User: The target is the type VI secretion system lipoprotein TssJ from Paracoccaceae.

Target sequence: MRFIPALLAASVLALGACKDNYDEIGKFTVELNGNNIEFVSVFDKENDYSGIRAMSPGGVKLLLIDGSAGDKDDEYGLPIISMSLQGGVTGGPLDLMFVQVFDESYDTMLTSDGPNGQHRMENLLIGDDGTISFDFSADLERVETQSEQPVAGAKGAHIEGSFSGTIPASEREGN

Starting minibinder: MKVKVPAKVKKLKDGKLSDKLELEIDLPEDYKVIAVNAYLVEDDDDDDLVVYTVGVLHKGKFYSFPVVAPKDKLKKIR

Predicted structure:
């Protein structure tokens, strides 16, 4: 068995870059228009950034989940998936409110929350340790991101897959 | 820096348009608002709430954060 971990750690420190101060906390494993894609949600304590955010405004539970499938030098860049799970005040079930994919630019998006979109979530599990998993699918319509007007002649997309991750402890405390 | 964020507010229950409302938030100068989703959460006992999910870009990184405001504190637009 080779013992390489100490050498690799020293090499990382020697690079001294401002990026890569994050932990992977979740993964989307999906098929988007027949293409397999993995989006990764990260947690960056130094910059107070989390790809899974939780709060309970007025007793309404919210989970915001963002993921990136960007290249090595753009780990938070395009393509991006973003979704929100929201529930009722009395601890009712969380519902999937939207699925949004930014693929080639942020000027348009594929969204389930348009007039011709739809989405579904199944098998939501949230453990006491903050683990979360669910299956989902969506029919996505391409819209202009700011106006949410359909892009004329643009094709939509279908996305189907699952998310698995861990809600950071800082997002679970007091809520 | 104060940023005005207009949004189509949809009812939480069925996703249908309720109103167009403007939220004002403080953002550092190097943040760019990319996308906004807003839902009306009707409360039986208290004021209705609007839950904004604000998607931003900062140094090439996309992430979102929530902002919650009472509906009656938001400016109706157009």
């Amino acid at each position: 068995m080779r013992f390489i971990p100490a050498l690799l750690a020293a090499s990382v420190l020697a690079l001294g870059a401002c990026k890569d101060n994050y932990d992977e906390i979740g993964k989307f494993t999906v098929e988007l228009n027949g293409n397999n894609i993995e989006f990764v949600s990260v947690f960056d304590k130094e910059n107070d950034y989390s790809g899974i955010r939780a709060m309970s405004p007025g007793g309404v539970k919210l989970l915001l989940i963002d993921g990136s499938a960007g290249d090595k030098d753009d780990e938070y860049g395009l393509p991006i998936i973003s979704m929100s799970l929201q529930g009722g005040v009395t601890g009712g079930p969380l519902d999937l409110m939207f699925v949004q994919v930014f693929d080639e630019s942020y000027d348009t998006m594929l969204t389930s929350d348009g007039p011709n979109g739809q989405h579904r979530m199944e098998n939501l599990l949230i453990g006491d340790d903050g683990t979360i998993s669910f299956d989902f699918s969506a029919d996505l319509e391409r819209v202009e991101t700011q106006s949410e007007q359909p892009v004329a002649g643009a094709k939509g997309a279908h996305i189907e897959g699952s998310f698995s991750g861990t809600i950071p402890a800082s997002e679970r405390e007091g809520n | 820096m104060k940023v005005k964020v207009p949004a189509k507010v949809k009812k939480l229950k069925d996703g249908k348009l309720s109103d167009k409302l403007e939220l004002e938030i403080d953002l550092p100068e190097d943040y760019k608002v990319i996308a906004v989703n807003a839902y009306l959460v009707e409360d039986d006992d208290d004021d209705d709430l609007v839950v904004y999910t604000v998607g931003v870009l900062h140094k090439g990184k996309f992430y979102s954060f929530p902002v919650v405001a009472p509906k009656d504190k938001l400016k109706k637009i157009r």

All structures here are computed rather than measured, as is every verdict on whether binding strengthens, weakens or holds.

What does Y63F do to the binder?

Reply: Predicted affinity falls. The binder's Tyr63 rests against target Tyr49. Without the hydroxyl, Phe63 keeps that contact and also meets target Tyr22, Val42, Ser50 and Gly51, but the binder shifts position. Its Leu12 leaves target Gln86 and Met97, and its Ile34 leaves Phe102, which may outweigh the gains. The starting design remains the incumbent.

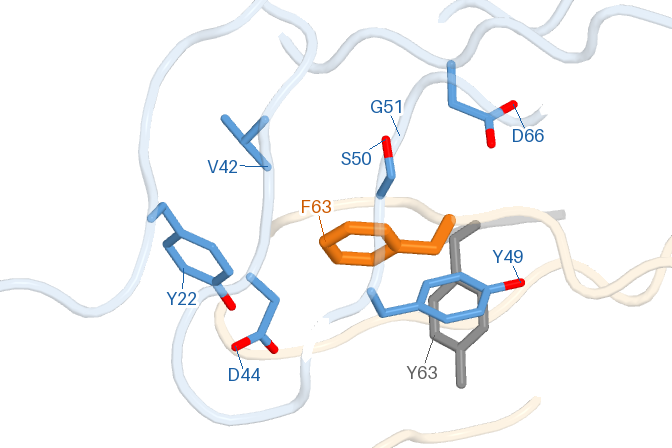
Y63F near target Tyr22, Val42 and Tyr49, with the old side chain gray, the new one orange and target residues blue. The close-ups each come from a single predicted structure, whose polar contacts are dashed; the text counts only contacts that most of the models share.

User: What about I34K, S64T and P66L together?

Reply: This design is predicted to bind far worse and is dropped. Binder Lys34 keeps target Tyr106 but loses Phe102, an aromatic neighbor probably better suited to isoleucine. Binder Thr64 retains a hydrogen bond to target Asp66 but lacks the serine's backbone bonds to Arg53 and Asp66. Binder Leu66 trades target Leu62 for Arg53. No single mutation can be blamed.

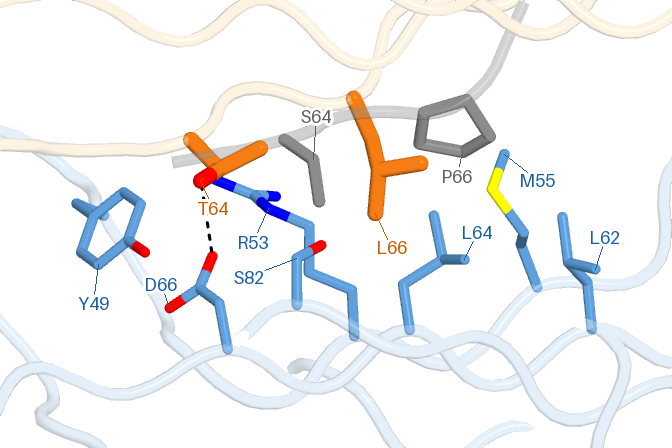
S64T and P66L with target Arg53, Met55, Leu62, Leu64 and Asp66.

User: And I34V, T53A and S64D?

Reply: Predicted affinity drops, so the incumbent stays. The shorter binder Val34 misses target Phe102. Binder Ala53 only grazes target Leu64, whereas threonine sat against both Leu64 and Phe98. Binder Asp64 puts a negative charge beside target Asp66, where serine offered a hydrogen bond. Lost packing and repulsion are both plausible causes.

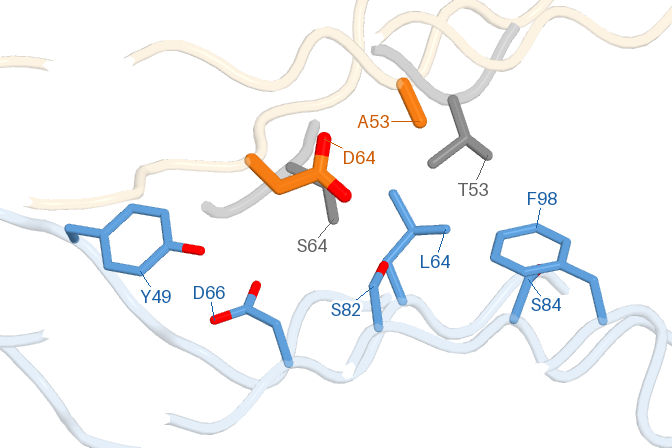
S64D and T53A with target Tyr49, Leu64, Asp66 and Phe98.

User: How does Y39A fare?

Reply: Predicted binding is essentially unchanged, and the mutation is not kept. The binder's Tyr39, in its third strand, lies against target Met97 and Phe98 and hydrogen bonds to Asp113 and the Met97 backbone. Alanine merely brushes Gln86 and Met97. Either the tyrosine contributes less than it appears to, or new contacts compensate, such as binder Lys61 with target Tyr22.

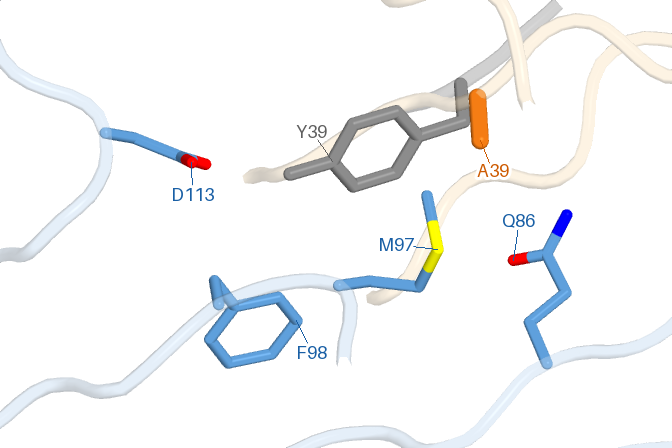
Y39A with target Gln86, Met97, Phe98 and Asp113.

User: What happens with V36Y, F65K and P66I?

Reply: The design is predicted to bind worse, and the incumbent holds. Binder positions 36 and 65 have only glancing contact with the target before and after, and binder Ile66 meets the same target Met55, Leu62 and Leu64 as proline. The contacts do not explain the decline.

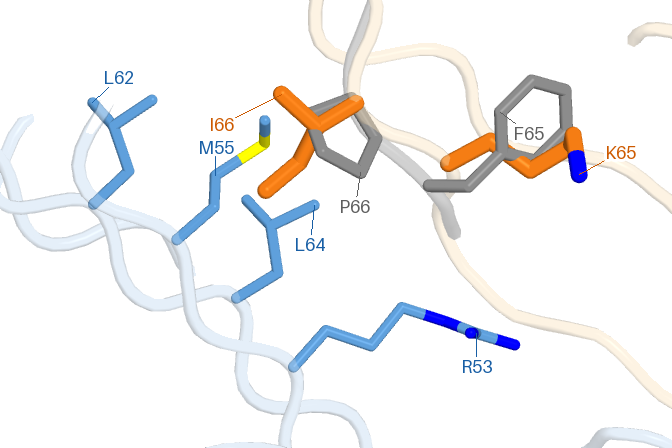
P66I and F65K with target Arg53, Met55, Leu62 and Leu64.

User: What if a step combines K10L, L12V, V41N and Y63M?

Reply: Predicted affinity falls sharply, and none is retained. Binder Leu10 cannot make the lysine's salt bridge and hydrogen bond to target Asp113. Binder Val12 loses target Gln86 and Met97, and polar Asn41 loses target Val60, while binder Met63 still meets target Tyr49. The binder's Lys8 picks up salt bridges to target Asp113 and Glu148, apparently too little to offset the losses.

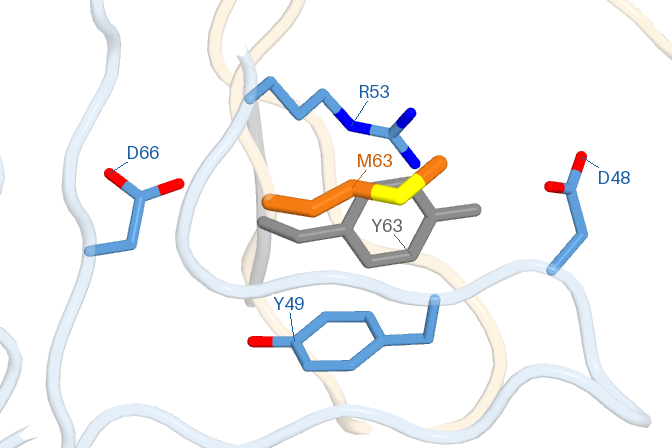
Y63M with target Asp48, Tyr49, Arg53 and Asp66.

User: How about K8R, L12I and L57M?

Reply: Predicted affinity stays about level, so the incumbent is unchanged. Binder Arg8 gives up the lysine's hydrogen bond to the target Ser147 backbone. Binder Ile12 keeps target Met97 but not Gln86, and binder Met57 lies against target Tyr106 as leucine did. These conservative swaps seem tolerated as a group.

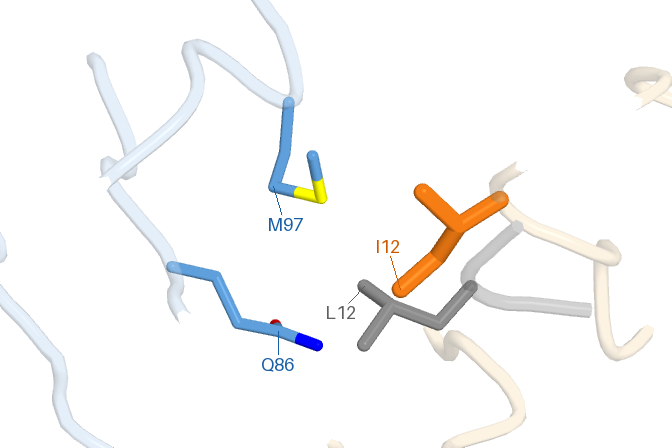
L12I with target Gln86 and Met97.

User: What does Y39E do?

Reply: It makes little difference to predicted binding and is not adopted. Binder Glu39 still contacts target Met97, but loses Phe98 and the tyrosine's hydrogen bonds, and brings a like charge near Asp113. With alanine also tolerated, this binder position looks permissive.

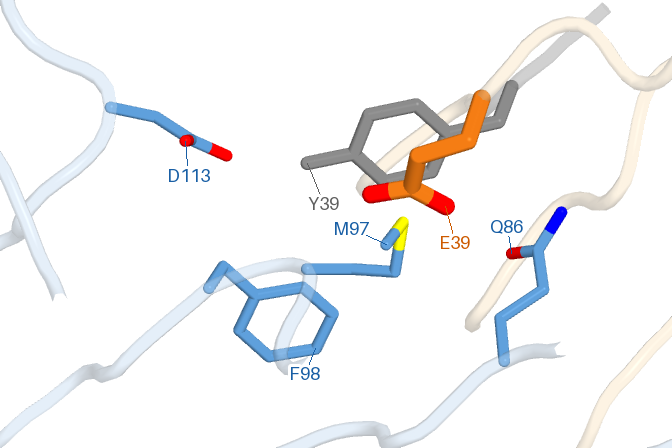
Y39E with target Gln86, Met97, Phe98 and Asp113.

User: And F62T?

Reply: The binder is predicted to bind much worse, so the incumbent stands. Its Phe62, in the fifth strand, nestles among target Asp66, Ile80, Ser82, Phe102 and Tyr106, with a backbone hydrogen bond to Tyr49. Threonine keeps only Tyr106, and binder Ile34 loses target Phe102 too. Since this mutation comes alone, it is good evidence that the largely hydrophobic site prefers a bulky side chain.

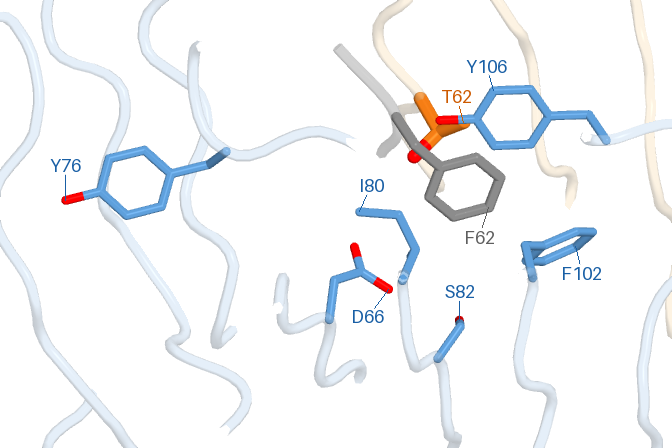
F62T with target Asp66, Ile80, Ser82, Phe102 and Tyr106.

User: What comes of I34L, F62I, F65I and P66S?

Reply: There is a large fall in predicted affinity, and the set is discarded. Binder Ile62 retains target Ile80, Phe102 and Tyr106, but loses Asp66, Ser82 and the backbone bond to Tyr49. Binder Leu34 misses target Phe102, and binder Ile65 remains peripheral. The small, polar binder Ser66 keeps target Met55 but neither Leu62 nor Leu64. Thinner packing across both hydrophobic patches is a likely cause.

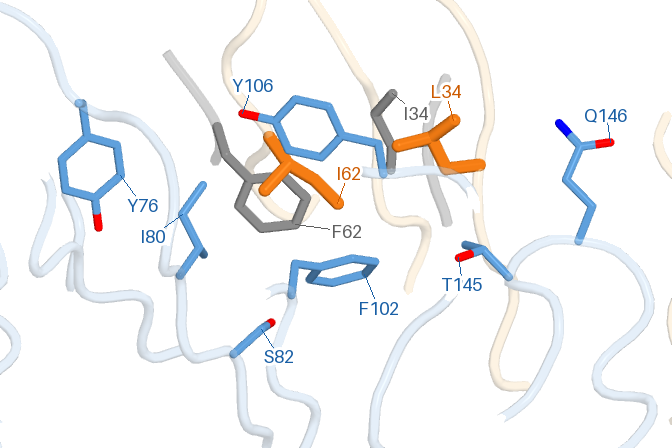
F62I and I34L with target Ile80, Ser82, Phe102 and Tyr106.

User: What is the effect of L57P?

Reply: It is predicted to bind worse and is not kept. Binder Pro57 still touches target Tyr106, but the binder settles in a different position. Proline lacks a backbone hydrogen bond donor and often distorts strands, so it may disturb the binder's fourth strand.

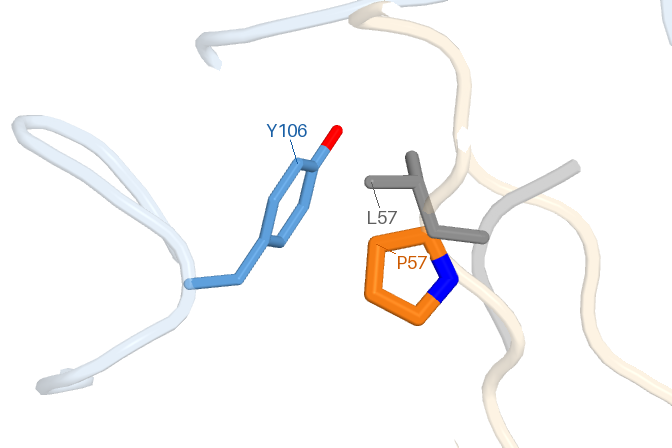
L57P with target Tyr106.

User: And L57Y at the same position?

Reply: Predicted binding is about the same, leaving the incumbent in place. Binder Tyr57 keeps target Tyr106, adds Tyr76 and hydrogen bonds to the Glu75 backbone. There seems to be room for a larger side chain, but the extra contacts bring no clear benefit.

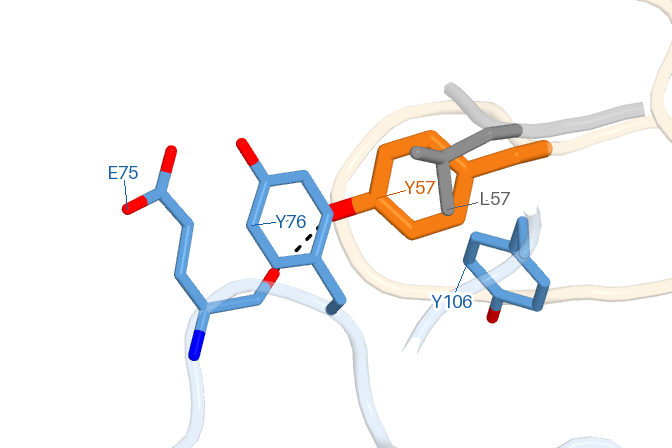
L57Y with target Glu75, Tyr76 and Tyr106.

User: How does T53I fare?

Reply: Predicted affinity rises, and this design becomes the incumbent. The binder's Thr53, in the fourth strand, faces target Leu64 and Phe98. Isoleucine keeps both and also reaches target Leu62. It preserves the branched shape that suits a strand while replacing a hydroxyl with hydrocarbon, which probably fits this greasy surface better. Binder Val41 also gains contact with target Val89.

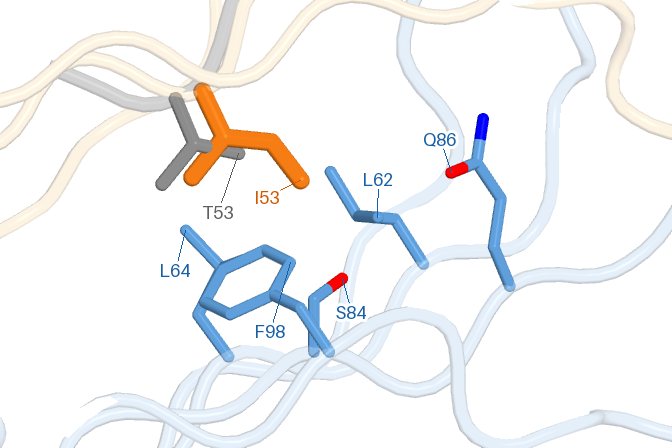
T53I with target Leu62, Leu64 and Phe98.

User: What do L12Q, N37R and S64T do on top of that?

Reply: The design is predicted to bind better, and all three enter the incumbent. Binder Gln12 keeps the leucine's contacts and adds hydrogen bonds to the backbone of target Gln86 and Gly87. Binder Arg37 preserves the asparagine's contacts with target Phe98 and Gln100, while its length and charge add a hydrogen bond to Thr111 and a salt bridge to Asp113. Binder Thr64 bonds to target Tyr49 and Arg53 but lets go of Asp66. The added polar pairing may explain the gain, though no mutation is isolated, and S64T also appears in an earlier set predicted to bind far worse.

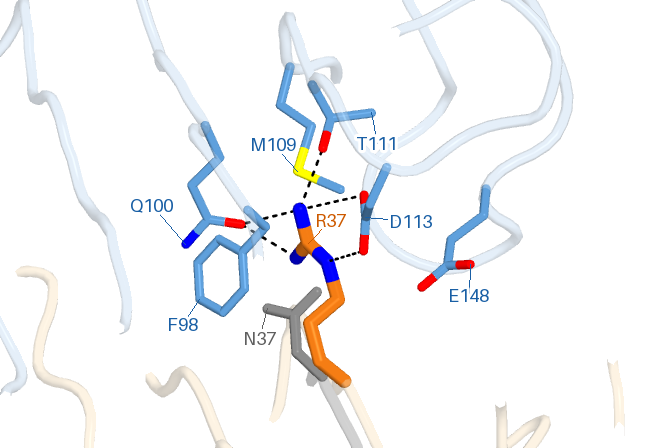
N37R with target Phe98, Gln100, Thr111 and Asp113.

User: What about R37V, V51H, L57K and Y63W?

Reply: Predicted affinity drops steeply, so the incumbent is retained. Binder Val37 keeps target Phe98 but forfeits the bonds to Gln100, Thr111 and Asp113. Binder His51 holds target Val60 and gains Pro57, but loses Leu62 and Gln86. Binder Lys57 and Trp63 still meet target Tyr106 and Tyr49, respectively, while binder Thr64 loses its bonds to target Tyr49 and Arg53. The missing polar links are likely contributors.

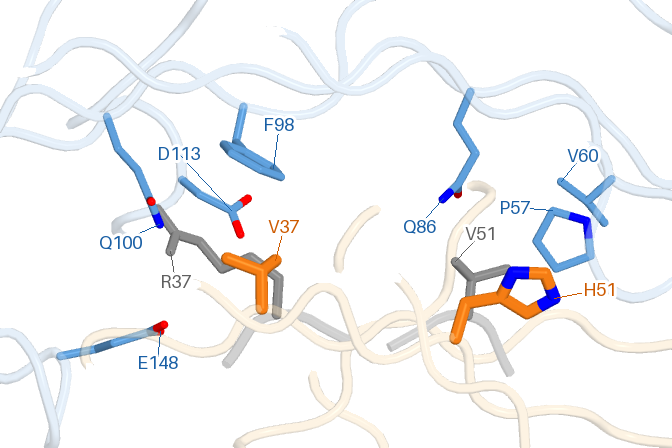
R37V and V51H with target Pro57, Val60, Phe98, Gln100 and Asp113.

User: And K11R, S18V, D43R and K73E?

Reply: This design is predicted to bind better and takes over as the incumbent. Binder positions 11, 18 and 73 make no lasting target contact before or after. In a binder loop, Asp43 only skims target Val89 and Thr90, whereas Arg43 lies against Val89. Binder Leu49 now meets target Gly58, and binder Thr64 regains target Asp66, though binder Lys10 loses its salt bridge to Asp113. Arg43 may help, but the contacts only partly explain the gain.

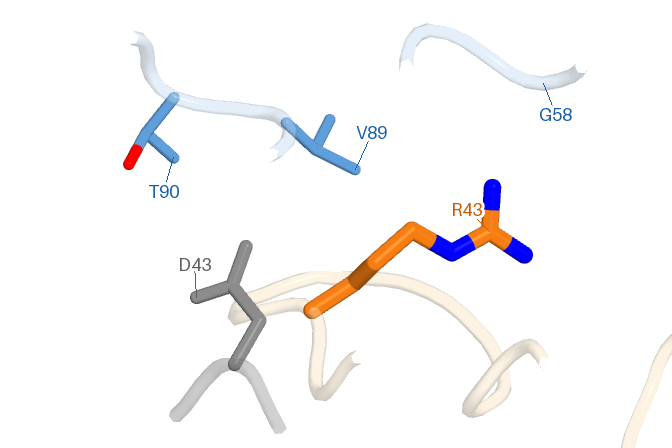
D43R with target Gly58, Val89 and Thr90.

User: Which design is best overall?

Reply: The incumbent, carrying K11R, L12Q, S18V, N37R, D43R, T53I, S64T and K73E. It is predicted to bind far better than the starting design, with a confidently modelled interface.

Final sequence: MKVKVPAKVKRQKDGKLVDKLELEIDLPEDYKVIAVRAYLVERDDDDDLVVYIVGVLHKGKFYTFPVVAPKDELKKIR

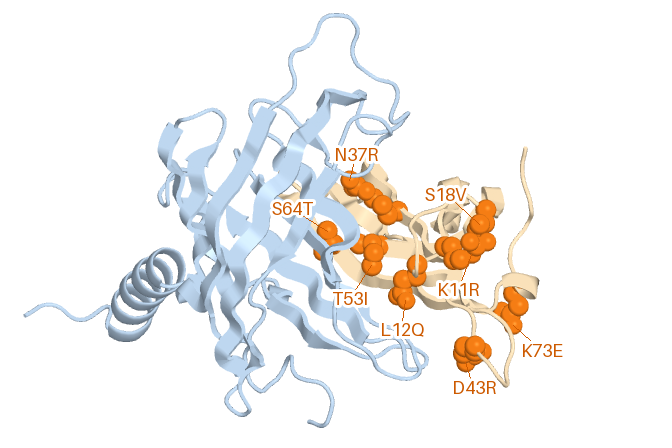
The final complex, with the target pale blue, the binder pale orange and side chains that differ from the start as orange spheres.

User: What does this target want from a binder?

Reply: The predictions favor strands that cover its hydrophobic patches. The clearest evidence is for a bulky aromatic at binder position 62, against target Phe102 and Tyr106, and a branched hydrophobe at binder position 53, against target Leu64 and Phe98. Binder Ile34 beside target Phe102, Val51 beside target Val60, and Pro66 on target Met55, Leu62 and Leu64 also look worth keeping, though they change only in combinations.

Around that core, again judging from combined mutations, the predictions favor polar partners: binder Arg37 for target Gln100, Thr111 and Asp113, binder Gln12 for target Gln86 and Gly87, and a small hydroxyl side chain at binder position 64 for target Arg53 and Asp66. Binder position 39 is permissive, and position 57 accepts leucine, methionine or tyrosine.

They disfavor shrinking binder Phe62, putting proline at binder position 57, removing the hydroxyl of binder Tyr63 and, less certainly, placing a negative charge next to target Asp66.